# Designing a minibinder against a PqqD family protein

A surface that mixes oily and charged side chains poses a chemical problem: a binder must cover the hydrocarbon without stripping water from charges it cannot pair. The site here, built from strands, helices and loops, is such a surface. It belongs to a PqqD family protein from Hypericibacter adhaerens, and the binder is a helical miniprotein of 71 residues. All structures and binding effects described here are computed, not measured in a laboratory.

Target sequence: MFYRIPPNRVSHERLGDEVIIINLEKGAYYSGSGSAADLWTLLAAGASLDQLIDLLSRQYGLSAPEIRGDVERCIQSLIAADIIQPAGDGLSSAILVLPEAEERRWQAPGFDEYTDMWDLIKLDPIHDVDETGWPHAAPTAKL

Starting binder: SRKERIERYKRRAKELLYEARENGYSPDIISLALLALVFVRKLEEDDDDEIEESIEKLLDRAEELIEKYKQ

Computed backbone of the complex, before any changes:
């Protein structure tokens, strides 16, 4: 099974052992570190489910059965958040590599969700609206 | 100062958002500016050179894309 990141509405960037994912349509962003960041890096590079499990098991020194459940649960949560979609079979990735790390210790990968993204992108409350309201009401407060 | 650098990053990101929205530029520019703002929030909590370098990369990339559209 391969996965697709929806174009033009999901963006992401990795910083060290942390990845930030933005869903523009939902007005939410997500933070994952360690195993979550590694899982995402491989997934964004086009890894299939089996490739994710194989590479993560090797990088973390665990067997595939030890991590499969954790990987599958994380992927299902990302699908439920509309960050990735199942794309079927037959996709190929160019290169599946992870950044160097001093030590990798397995913890079940997970992502924290933040729904206050509109507070980050408020372009000056005083200029855009008086202090009693917003003309563009924060969408995360109404979802 | 650190406070001044943070305010400059916020201004750069917000100017990119205003310009991209006003001119109908690519969602990629909006996404880069938003990512930069998320990392600015992290920089406010932790004065980390790696975070600051990521902010600069994101903003530089967005500014480069805008210059491409102006041609």
């Amino acid at each position: 099974m391969f996965y697709r990141i929806p174009p033009n509405r999901v963006s992401h960037e990795r910083l060290g052992d942390e990845v930030i994912i933005i869903n523009l349509e939902k007005g939410a962003y997500y933070s994952g570190s360690g195993s979550a960041a590694d899982l995402w890096t491989l997934l964004a590079a086009g890894a299939s489910l089996d490739q994710l499990i194989d590479l993560l098991s090797r990088q973390y020194g665990l067997s595939a059965p030890e991590i499969r459940g954790d990987v599958e649960r994380c992927i299902q949560s990302l699908i439920a958040a509309d960050i990735i979609q199942p794309a079927g079979d037959g996709l190929s990735s160019a290169i599946l590599v992870l950044p160097e790390a001093e030590e990798r210790r397995w913890q079940a990968p997970g992502f924290d969700e933040y729904t206050d993204m509109w507070d980050l992108i408020k372009l000056d409350p005083i200029h855009d609206v008086d202090e009693t309201g917003w003309p563009h009401a924060a969408p995360t407060a109404k979802l | 100062s650190r406070k001044e650098r943070i305010e400059r990053y916020k201004r750069r990101a917000k100017e990119l958002l205003y310009e991209a929205r006003e001119n109908g530029y690519s969602p990629d520019i909006i996404s880069l500016a938003l990512l930069a703002l998320v990392f600015v929030r992290k920089l406010e909590e932790d004065d980390d050179d790696e975070i600051e370098e990521s902010i600069e990369k994101l903003l530089d990339r967005a500014e480069e894309l805008i210059e491409k559209y102006k041609q």

The starting design has no reliably predicted position on the target. Each trial makes its replacements in the incumbent, the best design so far, and is judged against it.

## Trial 1: Lys57 to Arg

Q: Is the Lys57 to Arg variant predicted to bind more tightly than the starting design?

A: Yes, more tightly. The binder now settles into a defined pose, with Arg57 on its third helix forming a salt bridge to target Glu13. Arginine's broad guanidinium group may meet that carboxylate more readily than lysine's amine, though there is no dependable earlier pose for comparison. This variant becomes the incumbent.

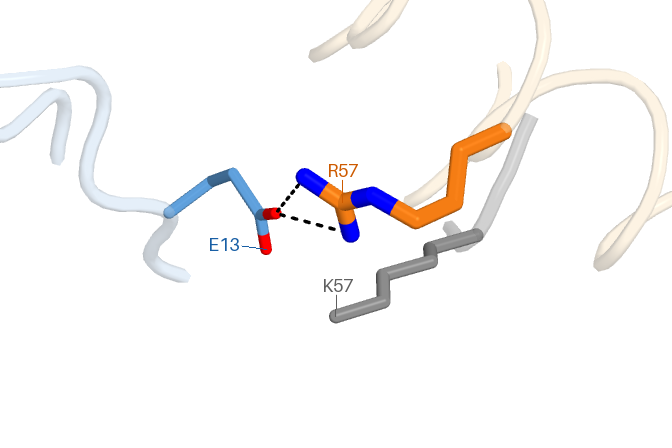
Lys57 to Arg near target Glu13, with the old side chain gray, the new one orange and target residues blue. Dashes in these pictures mark polar contacts in a single prediction; the discussion ignores those that don't recur across predictions.

## Trial 2: Leu35 to Lys

Q: Which direction does predicted binding move with Leu35 to Lys?

A: Downward. Leu35, on the second helix, rests against target His12, Glu13, Ile20 and Ile22. With lysine, the pose becomes uncertain. Burying a charge against the isoleucines probably costs more than nearby Glu13 could repay.

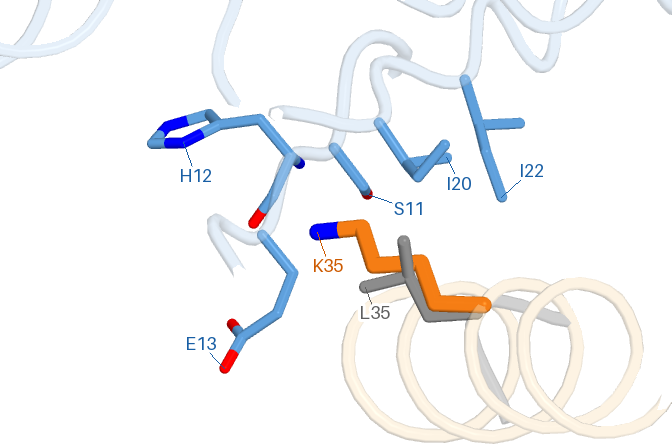
Leu35 to Lys, overlaid on the earlier pose, with target Ser11, His12, Glu13, Ile20 and Ile22.

## Trial 3: Leu35 to Val

Q: Would the Leu35 to Val variant be expected to outcompete the incumbent for the target?

A: No, plausibly it would lose. Valine keeps the position nonpolar, yet no convincing pose emerges. Being shorter, it may fail to reach across target Ile20 and Ile22, so shape seems to matter alongside oiliness.

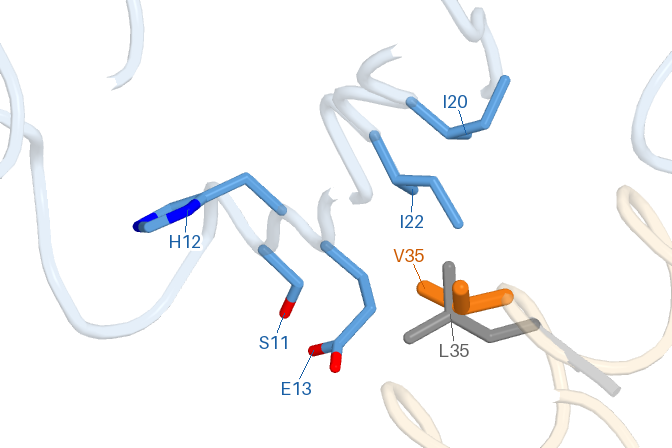
Leu35 to Val beside target Ser11, His12, Glu13, Ile20 and Ile22.

## Trial 4: Arg21 to Met

Q: Does Arg21 to Met improve the modelled fit to the target?

A: No, predicted binding is essentially unchanged. Arg21, on the first helix, hydrogen-bonds to the backbone of target Leu120, Ile121 and Leu123 and touches Pro125. Methionine makes no lasting contact, and the pose shifts. Binder Leu17 gains target Ile121, while binder Leu34 loses Leu120 and Ile121, and binder Val38 loses Met117. The hydrogen bonds appear dispensable, but the incumbent keeps Arg21.

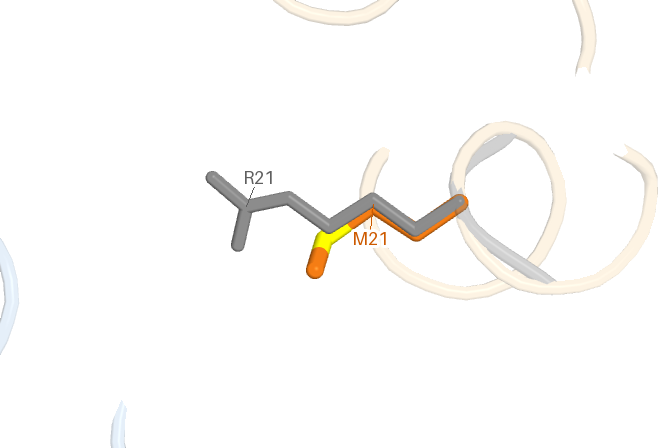
Arg21 to Met, with the old binder overlaid on the new pose and no target residue near enough to draw.

## Trial 5: Phe39 to Trp and Leu58 to Ile

Q: Do Phe39 to Trp and Leu58 to Ile make the binder stickier in the prediction?

A: No, less sticky. Phe39, on the second helix, lies against target Glu13, Leu15 and Ile20, and Leu58, on the third, also meets Glu13. The variant has no trustworthy pose. The larger ring or isoleucine's branching near the backbone could disturb this packing, but neither can be blamed alone.

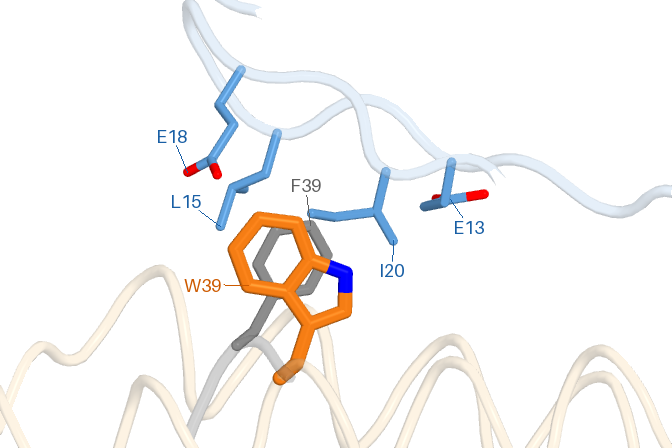
Phe39 to Trp among target Glu13, Leu15, Glu18 and Ile20.

## Trial 6: Ser31 to Val

Q: Is the Ser31 to Val variant predicted to bind more tightly than the incumbent?

A: No, less tightly. Ser31, on the second helix, hydrogen-bonds to target Ser11. Valine removes the hydroxyl and adds bulk, and the binder no longer docks reliably. Either change might be responsible.

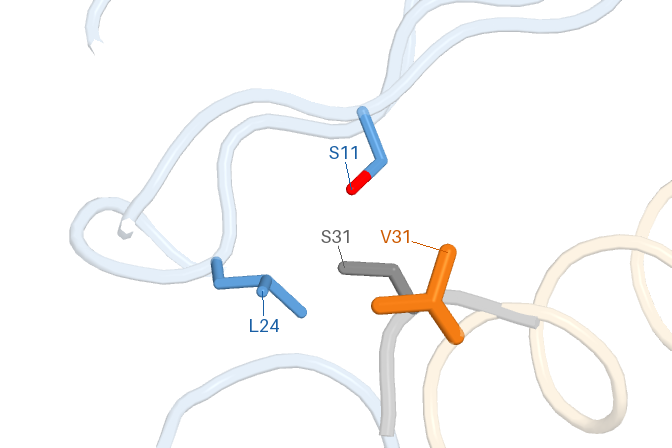
Ser31 to Val beside target Ser11 and Leu24.

## Trial 7: Ser31 to Ile

Q: Which way does computed binding move with Ser31 to Ile?

A: Downward. Isoleucine also gives up the hydrogen bond to target Ser11 and leaves the pose unresolved. Target Ile22 and Leu24 offer hydrocarbon nearby, but there may be too little room for a branched side chain.

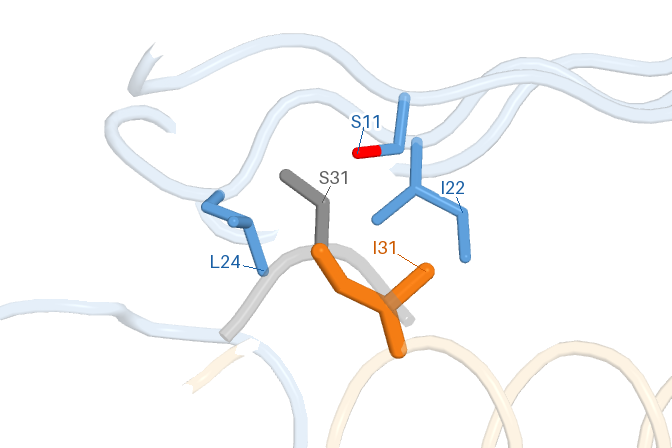
Ser31 to Ile beside target Ser11, Ile22 and Leu24.

## Trial 8: Phe39 to Tyr

Q: Would the Phe39 to Tyr variant be expected to outcompete the incumbent?

A: No, it would probably lose. A single added hydroxyl leaves the binder without a dependable pose. Where phenylalanine fits against target Glu13, Leu15 and Ile20, that group may crowd its neighbours or be buried without a suitable partner.

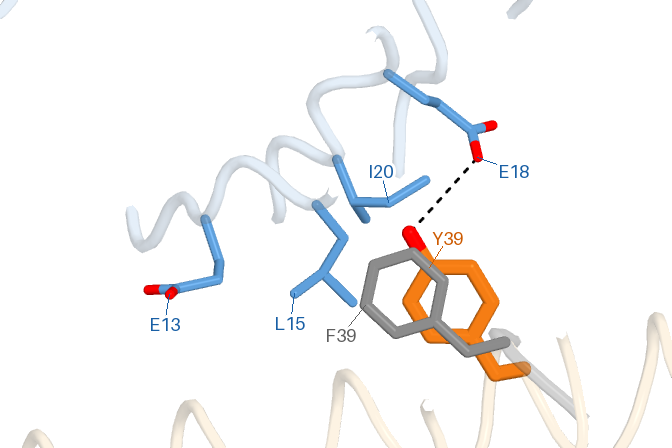
Phe39 to Tyr among target Glu13, Leu15, Glu18 and Ile20.

## Trial 9: Leu35 to Arg

Q: Does Leu35 to Arg improve complementarity at the modelled interface?

A: No, predicted binding worsens sharply. No settled pose replaces leucine's packing on target His12, Glu13, Ile20 and Ile22. Arginine is both long and charged. Together with lysine and valine, it suggests that this spot needs a nonpolar side chain of about leucine's size.

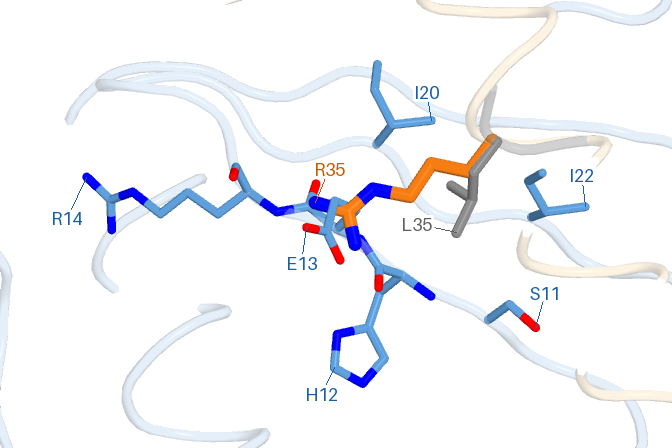
Leu35 to Arg, overlaid on the earlier pose, with target Ser11, His12, Glu13, Arg14, Ile20 and Ile22.

## Trial 10: Ile51 to Trp

Q: Is Ile51 to Trp predicted to make the binder stickier?

A: No, about equally sticky. Ile51, on the third helix, touches target Leu15. Tryptophan keeps that contact and reaches target Glu18, while binder Lys42 loses its packing on target Ile20. The position seems to have room for bulk without rewarding it, and Ile51 stays.

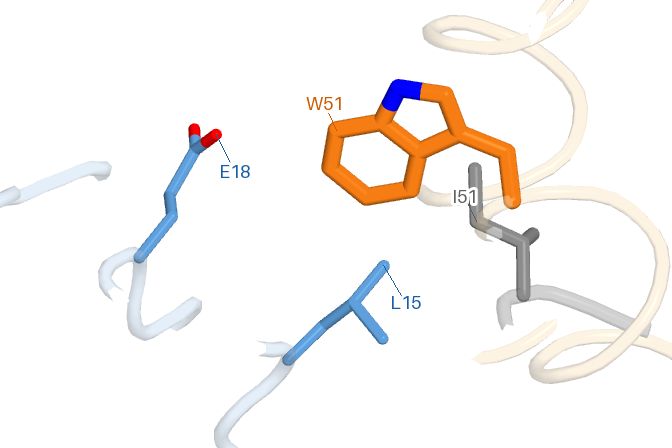
Ile51 to Trp beside target Leu15 and Glu18.

## Trial 11: Leu37 to Ala

Q: Is the Leu37 to Ala variant computed to bind more tightly than the incumbent?

A: Yes, more tightly. Both side chains touch target Trp134 from the second helix. With alanine, target Met117 meets binder Leu34 instead of binder Val38, and binder Arg21 loses its hydrogen bond to the backbone of target Leu120. The smaller residue may let the helix reseat, though these exchanges do not clearly explain the gain. Ala37 is carried forward.

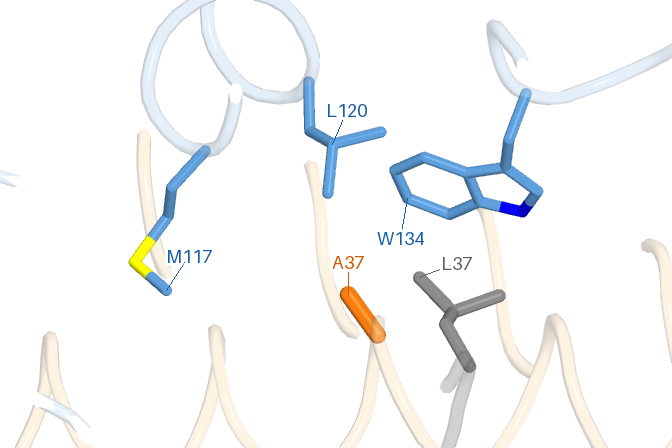
Leu37 to Ala near target Met117, Leu120 and Trp134.

## Trial 12: Lys14 to Leu and Arg41 to Lys

Q: Which direction does predicted binding move with Lys14 to Leu and Arg41 to Lys?

A: Nowhere; it stays roughly flat. On the first helix, Lys14 touches target Leu123 and Pro125 and pairs with Asp128. Leucine trades these for target Val129, which binder Arg11 also reaches.

On the second helix, Lys41 preserves arginine's salt bridge to target Asp116, but exchanges a hydrogen bond to the Pro135 backbone for one to Tyr29 and contact with Trp134. Gains and losses may cancel, and neither replacement is kept.

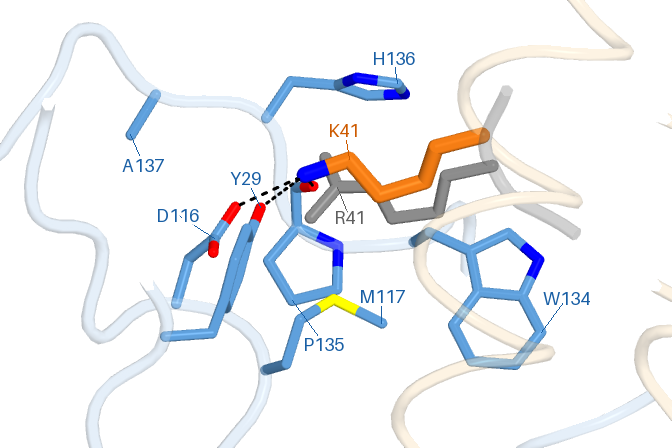
Arg41 to Lys among target residues including Tyr29, Asp116, Trp134 and Pro135.

## Trial 13: Ser26 to Ala and Ser31 to Gly

Q: Would a variant with Ser26 to Ala and Ser31 to Gly be expected to outcompete the incumbent?

A: Yes, plausibly it would. Loop position 26 makes no persistent target contact with either residue. Gly31 gives up the hydrogen bond to target Ser11 and only grazes Ser11, Ile22 and Leu24. Meanwhile, binder Pro27, Leu35 and Leu58 gain contacts with target Asn8, Ser11 and Glu13, respectively.

Glycine may allow a closer approach, which would make bulk the likelier trouble with valine and isoleucine. The credit cannot be divided, however, and both replacements enter the incumbent.

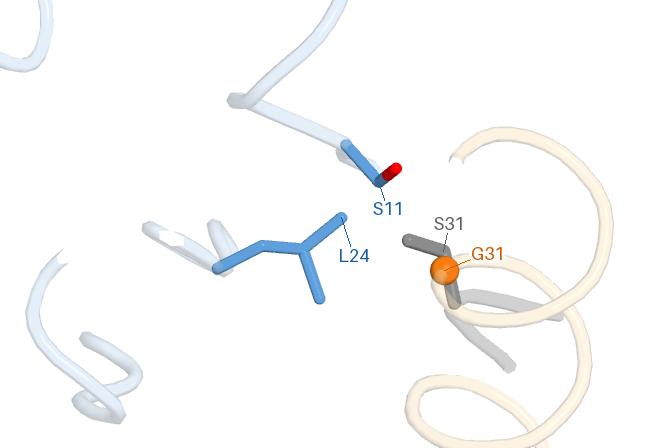
Ser31 to Gly beside target Ser11 and Leu24.

## Trial 14: Phe39 to Pro

Q: Does Phe39 to Pro improve the modelled fit at the interface?

A: No, predicted binding is far worse. The ring that covers target Glu13, Leu15 and Ile20 is gone, and so is any reliable pose. Proline also lacks the backbone hydrogen needed within a helix, so it may distort the second helix itself.

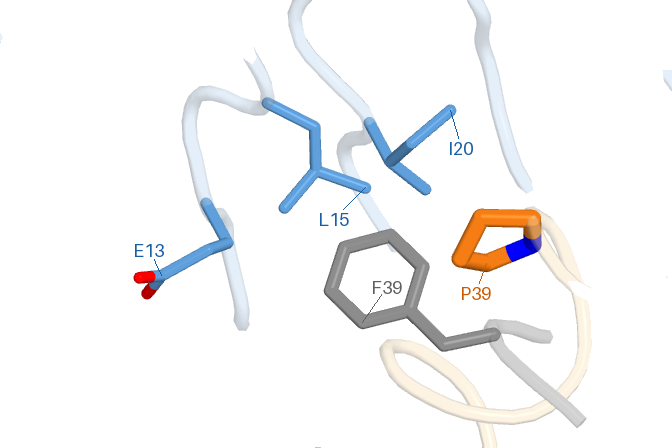
Phe39 to Pro near target Glu13, Leu15 and Ile20.

## Trial 15: Ala37 to Leu

Q: Does Ala37 to Leu make the binder stickier in the prediction?

A: Yes, stickier. Alanine touches target Trp134, whereas the restored leucine meets target Leu120. Binder Val40 loses Trp134, and binder Arg41 loses its hydrogen bond to the target's Pro135 backbone.

This reverses trial 11, but in a binder that now carries Ala26 and Gly31. Those may position leucine for better nonpolar packing, although variability in the predictions could also contribute. The incumbent takes Leu37 back.

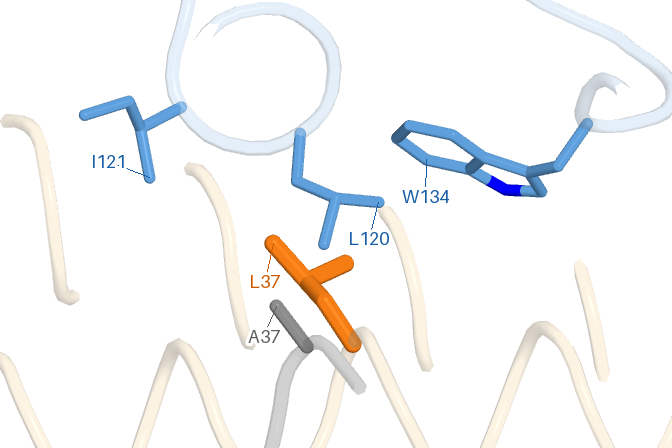
Ala37 to Leu near target Leu120, Ile121 and Trp134.

## Trial 16: Arg11 to Lys

Q: Is the Arg11 to Lys variant predicted to bind more tightly than the incumbent?

A: No, less tightly. Neither side chain holds a contact with the target from this spot on the first helix, yet binder Leu37 loses target Leu120. The effect is presumably indirect, and the contacts do not show how it arises. Arg11 stays.

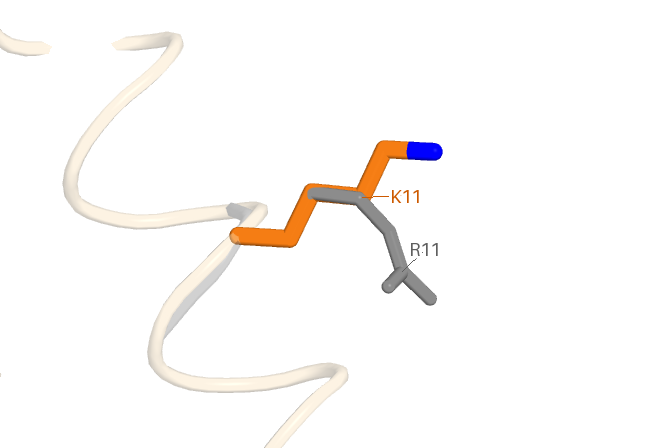
Arg11 to Lys, with the old binder overlaid on the new pose and no target residue within drawing range.

## Trial 17: Ser54 to Met

Q: Which way does computed binding move with Ser54 to Met?

A: Upward. Ser54, on the third helix, only brushes target Leu15. Methionine packs against both Leu15 and Glu13, while binder Leu58 lets go of Glu13. The long, flexible side chain probably fills space that serine leaves open. Met54 is kept.

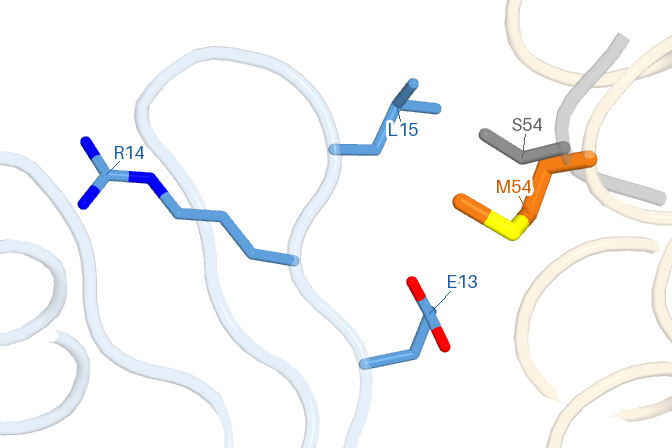
Ser54 to Met beside target Glu13, Arg14 and Leu15.

## The resulting design

The trial 17 variant is the best overall, with a confidently modelled interface and far better predicted binding than the start. It carries Ser26 to Ala, Ser31 to Gly, Ser54 to Met and Lys57 to Arg.

Final binder: SRKERIERYKRRAKELLYEARENGYAPDIIGLALLALVFVRKLEEDDDDEIEEMIERLLDRAEELIEKYKQ

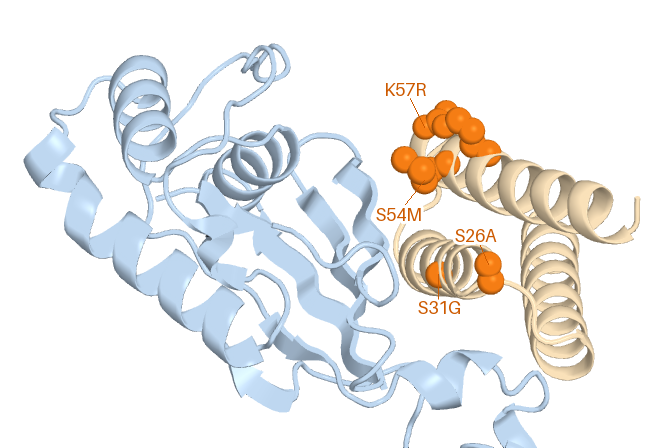
The whole final complex, with the target pale blue, the binder pale orange and side chains that differ from the start as orange spheres.

## What this target wants

The predictions favor a largely nonpolar second helix laid against the target's strands. Binder Leu35 covers target Ile20 and Ile22, and binder Phe39 covers Glu13, Leu15 and Ile20. Binder Leu34 and Val38 extend this surface, while Ile51 and Met54 enclose target Leu15 from the third helix. Binder Lys14, Leu17 and Leu37 pack around target Leu120, Ile121 and Leu123, although the best size at position 37 seems to depend on context.

Positive side chains suit the target's acidic groups: binder Arg41 pairs with Asp116, and binder Lys42 with Glu18. Arginine is favored at 57, though its early salt bridge to Glu13 is not among the final contacts, and at 11, for unclear reasons.

The predictions also favor a very small residue at 31 and a long nonpolar one at 54. They argue against branched bulk at 31, positive charge or a shorter side chain at 35, and tyrosine or especially proline at 39.